The surface covered by this binder was a patch of loops and an adjoining helix on acetyl-coenzyme A synthetase, of which the chain below may represent a single domain. The binder was a nanobody of 119 residues, numbered here sequentially along its chain, as is the target. All structures and binding effects described here were inferred by computation, and none was observed experimentally.

Target sequence: MGRKDDVIKSSGYRIGPFEVESALLEHEAVLEAAITGVPDPIRGQIVKATIVLKAGYLPSDALKREIQNHVKRVTAPYKYPRLIDFTESLPKTASGKIRRAALR

Starting nanobody: QVKLQESGGGLVQPGGSLRLSCASSVPIFSFNVMGWYRQAPGKQRELVAGITRSGIGSYADSVKGRFTISRDDAKNTVFLQMNSLTTEDTAVYYCNAIVNRRRSEIKYWGQGTQVTVSS

In silico complex, binder last:
Amino acid sequence: MGRKDDVIKSSGYRIGPFEVESALLEHEAVLEAAITGVPDPIRGQIVKATIVLKAGYLPSDALKREIQNHVKRVTAPYKYPRLIDFTESLPKTASGKIRRAALR
Amino acid sequence: QVKLQESGGGLVQPGGSLRLSCASSVPIFSFNVMGWYRQAPGKQRELVAGITRSGIGSYADSVKGRFTISRDDAKNTVFLQMNSLTTEDTAVYYCNAIVNRRRSEIKYWGQGTQVTVSS
Repeated sequence: MGRKDDVIKSSGYRIGPFEVESALLEHEAVLEAAITGVPDPIRGQIVKATIVLKAGYLPSDALKREIQNHVKRVTAPYKYPRLIDFTESLPKTASGKIRRAALR
Repeated sequence: QVKLQESGGGLVQPGGSLRLSCASSVPIFSFNVMGWYRQAPGKQRELVAGITRSGIGSYADSVKGRFTISRDDAKNTVFLQMNSLTTEDTAVYYCNAIVNRRRSEIKYWGQGTQVTVSS
């Protein structure tokens, strides 16, 4: 299950960010993805995905829904990202790691 | 050899409509995404609409609600229905298809078709 401090707790479920990121990267439109937990007054936290799309794909609500449905199918219905932001690039450290604190 | 052939361009008055077609020499299901780019004089080529293998269309803000991309896999053809045209839509429109590879992508381009919207 990875490190305890990486787990997103949403409506009593425990969600591992790596599993969700891996599912996102399986989608043919996704070039890069980062998963973070963000505060939510009802669920405690919700899953947020920040996504860089491959060439030829444009942001749209239809594409967000297809990506969400993909995650539901390959993981579980409660693990999908409730928030999706499309961006041109992910913020990274000098060593090339994604700066997830910048995405919350 | 993959060939993409556009048709349907021409001269039209503002408020008019055109339908562009892009015929492929190979099955279009073999492409990860197909789309339409345009290039107006003095501007960079821009993606205006794309369609996924599963048929999900996406659009640039400047054409949303006016343009519709669609595909007919049996005819190996992708279409762009362009409605409510304005002079800002004047450009050469290029069909594009992309195949994703392990380390790279392969892009195929048509030769382009001129769309001119003139008042």

The heart of the patch was the target loop running from Lys54 to Ser60, flanked by Glu28 in another loop and by Ala62, Leu63 and Glu66 in the helix. In the starting model, the binder's CDR1 reached Glu28, Gly56 and Tyr57, its CDR2 stretched from Tyr57 to the helix, and its CDR3 met Ala55. Leu47 of the binder's framework lay against the target's Gly56 and Leu58. Each mutant carried one swap and was compared with the parent sequence, meaning the best design up to that point.

T52I, in CDR2, reduced predicted binding. The binder's Thr52 had rested against the target's Tyr57, and with isoleucine the complex could not be modelled with confidence. Isoleucine keeps the branched shape of threonine but is larger and has no hydroxyl, so either crowding or lost polarity may have been responsible.

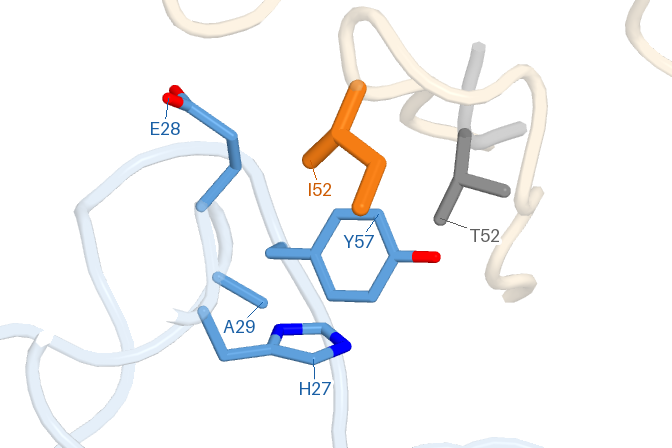
The T52I swap near the target's His27, Glu28, Ala29 and Tyr57, with the old side chain in gray, the new one in orange and target residues in blue. The close-ups each come from a single predicted structure, whose polar contacts are dashed; the text follows the consensus of the predictions, so the two can differ.

With S58H, also in CDR2, the modelled interaction became much weaker. The binder's Ser58 had packed against the target's Leu58 while hydrogen bonding to that residue's backbone and to Ser60. The mutant had no reliable placement, suggesting that an imidazole ring could not fit where a small hydroxyl had approached the main chain.

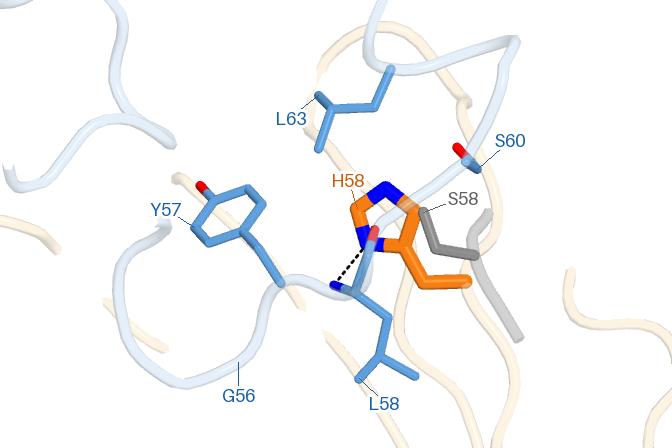
The S58H swap beside the target's Gly56, Tyr57, Leu58, Ser60 and Leu63.

I98V, in CDR3, sharply reduced predicted binding. The binder's Ile98 had made a nonpolar contact with the target's Ala55, and the valine version yielded no trustworthy complex. Valine is only one carbon smaller, but against a partner as short as alanine, that extra reach may have mattered.

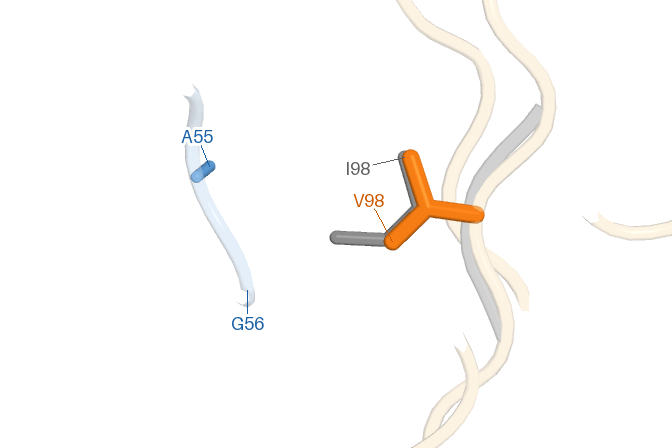
The I98V mutant laid onto the parent's pose, with the target's Ala55 and Gly56.

Predicted binding fell steeply with S58D, and the binder's position became uncertain. Unlike the serine it replaced, a charged aspartate can only accept hydrogen bonds. It would also be costly to strip of water beside the target's Leu58, which may explain the result.

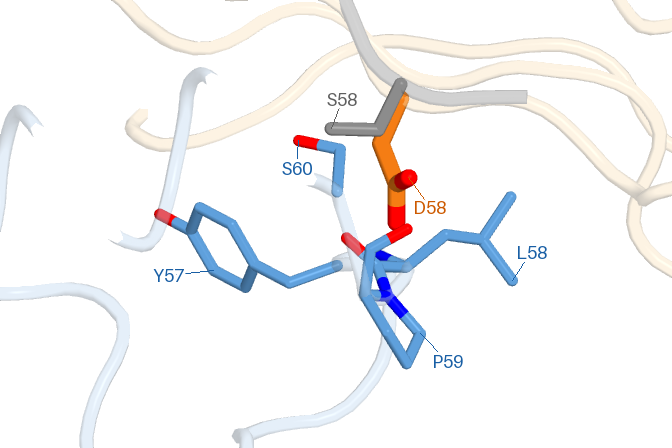
The S58D mutant superimposed on the parent's pose, with the target's Tyr57, Leu58, Pro59 and Ser60.

The CDR2 swap R53L made the modelled interaction weaker. The binder's Arg53 had only grazed the target's Glu28, yet the leucine mutant could not be placed reliably. So faint a contact explained little, although a positive charge can attract a carboxylate without touching it closely.

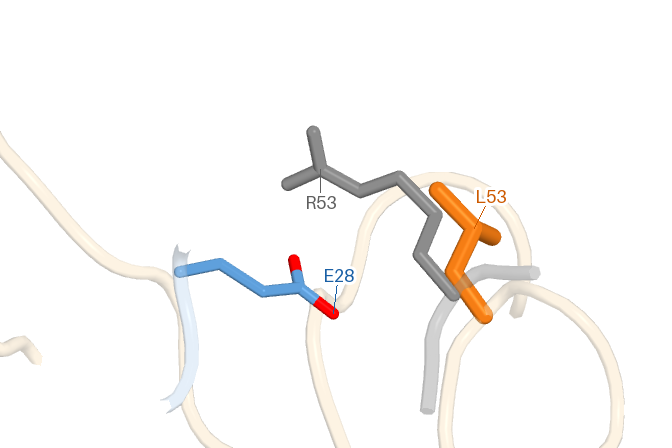
The R53L swap and the target's Glu28.

S54T, next along CDR2, improved predicted binding. The binder's Ser54 had no persistent partner, whereas Thr54 formed a hydrogen bond with Glu66 on the target helix. Threonine's added methyl group restricts its motion and may have held the hydroxyl toward the carboxylate. The binder's Ile56 lost its packing against Glu66, but the balance was favorable, and this mutant became the parent sequence.

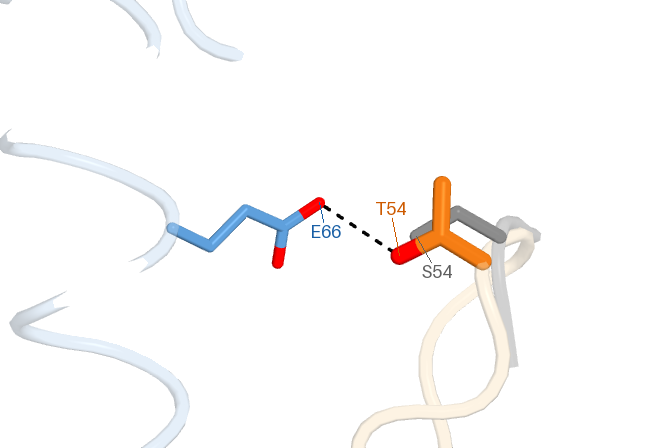
The S54T swap and the target's Glu66.

N100I, in CDR3, left the modelled interaction far weaker. The binder's Asn100 had brushed the target's Glu28, Lys54 and Tyr57, and isoleucine gave no dependable structure for the complex. A branched side chain with no polar group may have been a poor match for this partly charged surface.

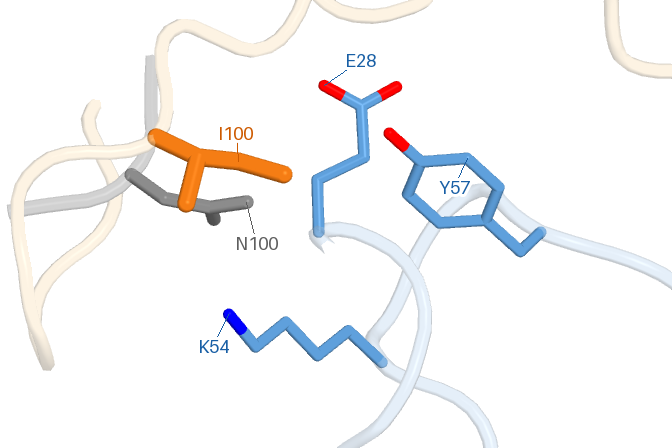
The N100I swap among the target's Glu28, Lys54 and Tyr57.

In CDR1, N32S greatly improved predicted binding. The binder's Asn32 had hydrogen bonded to the target's Glu28 and, through its backbone, to Tyr57. Ser32 kept only the backbone bond, while the binder's Ile56 regained its packing on Glu66. These contacts did not readily account for so large a gain, though a smaller side chain may have let the binder settle more comfortably. The parent sequence now carried N32S+S54T.

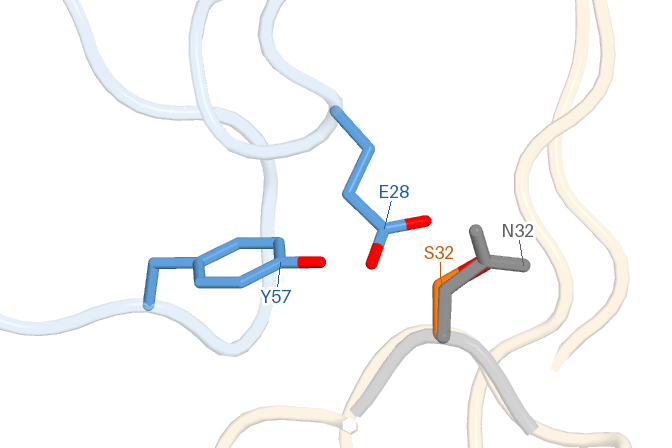
The N32S swap beside the target's Glu28 and Tyr57.

N100E brought a large drop in predicted binding. In the new parent, the binder's Asn100 lay against the target's Lys54, so glutamate might have seemed a natural partner, but no convincing complex emerged. The target's Glu28 was also nearby and may have repelled the added negative charge.

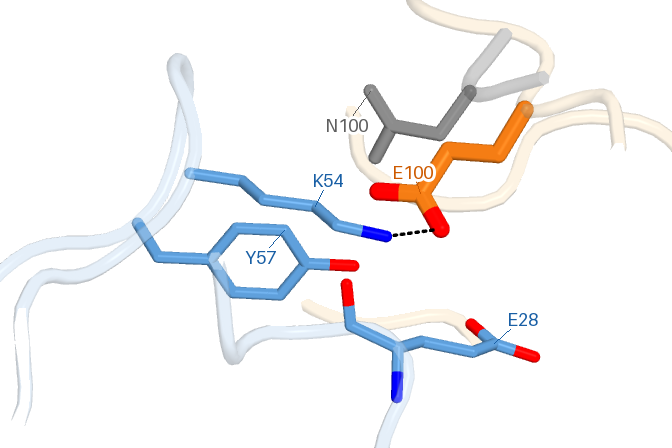
The N100E swap with the target's Glu28, Lys54 and Tyr57.

After T54K, predicted binding was essentially unchanged. The hydrogen bond from the binder's Thr54 to the target's Glu66 gave way to a salt bridge, but the lysine also came close to the target's positively charged Arg73. Attraction and repulsion plausibly cancelled, and the parent sequence kept its threonine.

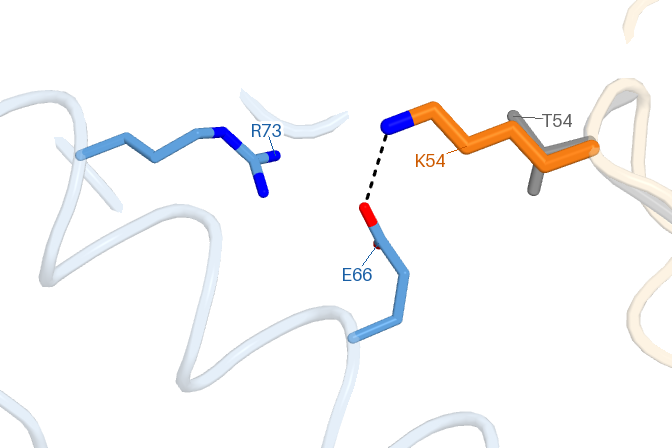
The T54K swap with the target's Glu66 and Arg73.

The modelled interaction weakened greatly with V33G, in CDR1. The binder's Val33 had sat against the target's Gly56 and Tyr57, and the glycine mutant had no well-defined binding position. Removing the side chain probably left a gap over the target loop and may also have loosened CDR1.

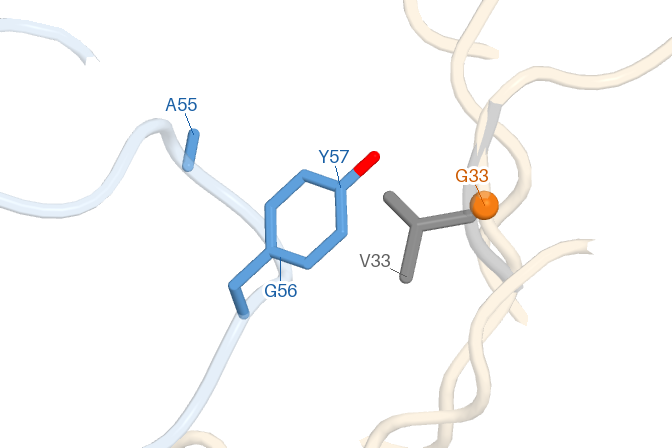
The V33G mutant laid onto the parent's pose, with the target's Ala55, Gly56 and Tyr57.

S58N strongly reduced predicted binding. Here the mutant could still be placed, which made the comparison instructive. Asparagine preserved the packing on the target's Leu58 and the hydrogen bond to Ser60, but lost serine's bond to the Leu58 backbone. That main-chain bond therefore appeared important, and polarity alone seemed insufficient without serine's short reach.

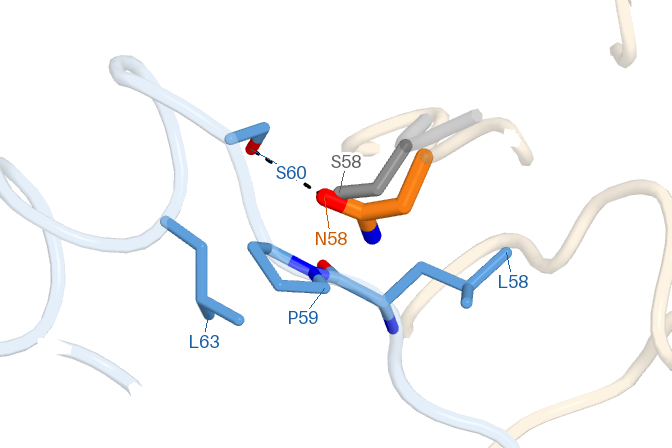
The S58N swap near the target's Leu58, Pro59, Ser60 and Leu63.

S58D, repeated on the parent carrying N32S+S54T, again made the modelled interaction much weaker. Serine's contacts with the target's Leu58 and Ser60 were exchanged for an uncertain pose, so the gains elsewhere had not made aspartate tolerable.

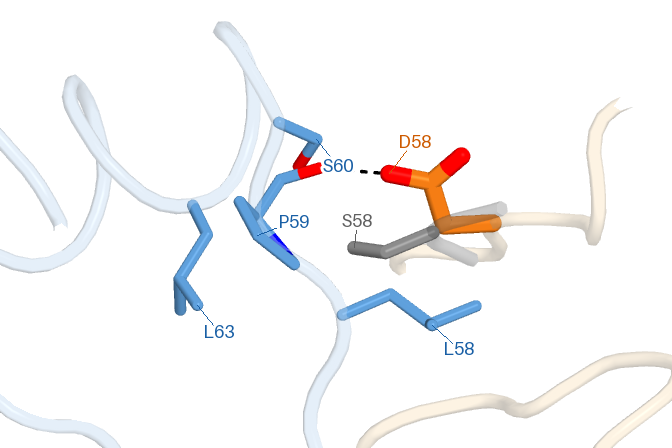
The S58D swap near the target's Leu58, Pro59, Ser60 and Leu63.

For V33W, predicted binding was heavily reduced. No credible arrangement replaced the packing of the binder's valine on the target's Gly56 and Tyr57. Glycine has no side chain, so the target's surface there is essentially backbone, which probably left little room for an indole ring.

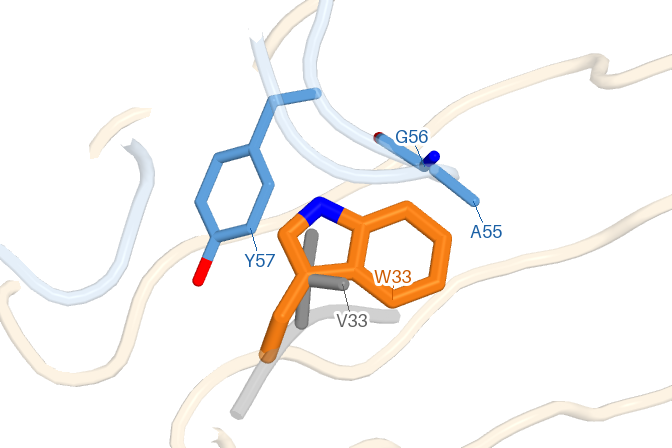
The V33W swap beside the target's Ala55, Gly56 and Tyr57.

V33L also cut predicted binding severely, and its complex was likewise unresolved. Leucine is nonpolar like valine, but it is longer and branches farther from the backbone. Together with the glycine and tryptophan mutants, it suggested that the spot over the target's Gly56 and Tyr57 called for a particular size and shape.

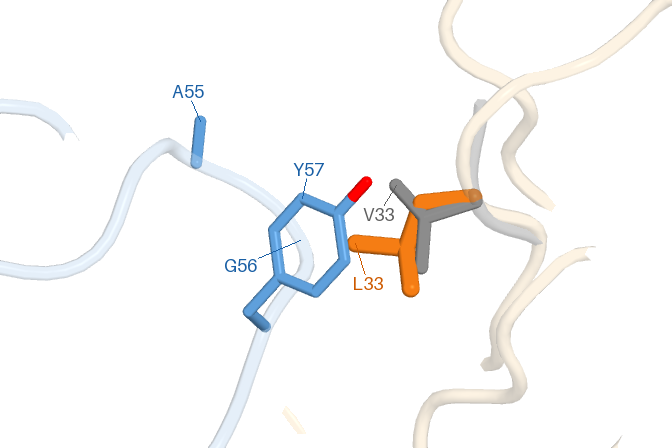
The V33L mutant superimposed on the parent's pose, with the target's Ala55, Gly56 and Tyr57.

R53Y produced a far weaker modelled interaction. In this parent, the binder's Arg53 formed a salt bridge with the target's Glu28, and the tyrosine mutant could not be positioned with any certainty. Both leucine and tyrosine had removed the positive charge, pointing to charge pairing as the likely role of this residue.

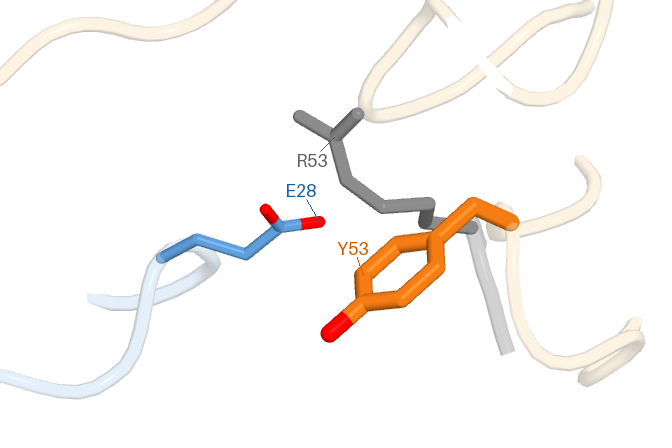
The R53Y swap and the target's Glu28.

With N100Y, the modelled interaction grew stronger. The binder's Tyr100 kept the packing on the target's Lys54, added packing on Tyr57 and hydrogen bonded to the backbone of Ala55. Elsewhere, the binder's Ser32 now packed against Glu28 and hydrogen bonded to it. Tyrosine combines a broad ring with an uncharged polar tip, which isoleucine and glutamate both lack, and this may explain their different fates. The swap was kept.

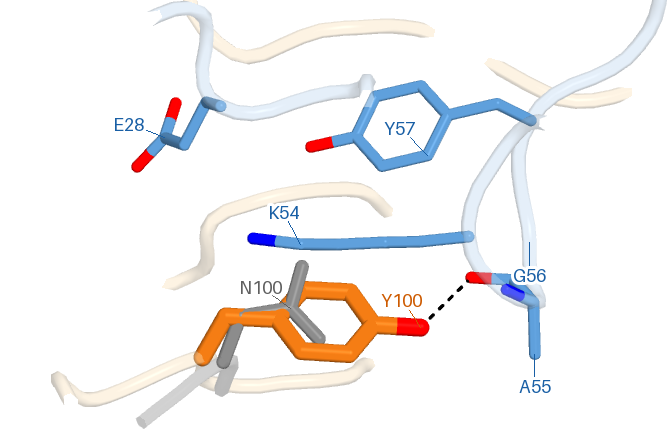
The N100Y swap with the target's Glu28, Lys54, Ala55, Gly56 and Tyr57.

The best design overall was thus N32S+S54T+N100Y. Its predicted binding was far better than that of the starting nanobody, and its interface was modelled with confidence.

Final nanobody: QVKLQESGGGLVQPGGSLRLSCASSVPIFSFSVMGWYRQAPGKQRELVAGITRTGIGSYADSVKGRFTISRDDAKNTVFLQMNSLTTEDTAVYYCNAIVYRRRSEIKYWGQGTQVTVSS

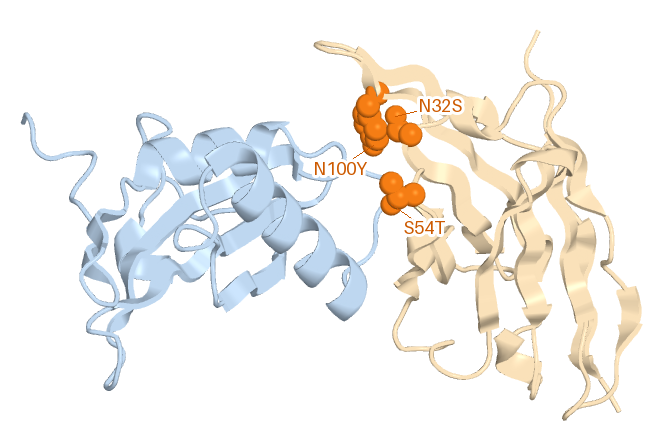
The whole final complex, with the target in pale blue, the binder in pale orange and the side chains that differ from the start as orange spheres.

Taken together, the predictions favored a close fit along the target's central loop. On the binder, that meant valine at 33 over Gly56 and Tyr57, threonine at 52 against Tyr57, isoleucine at 98 reaching Ala55, and serine at 58 bonding to Ser60 and the Leu58 backbone. Tyrosine suited binder position 100, where it spanned the target's Lys54 and Tyr57 and bonded to the Ala55 backbone. The binder's Leu47 and Ile56 added nonpolar packing on the loop and helix respectively, although neither was varied.

Around that core, the predictions favored polar partners for the target's glutamates: a small serine at binder position 32 and a positive arginine at 53 for Glu28, and threonine at 54 for Glu66, where lysine offered no net gain. They argued against resizing the binder's Val33, enlarging or charging Ser58, shortening Ile98, putting isoleucine at 52, removing the charge of Arg53, and placing isoleucine or glutamate at 100.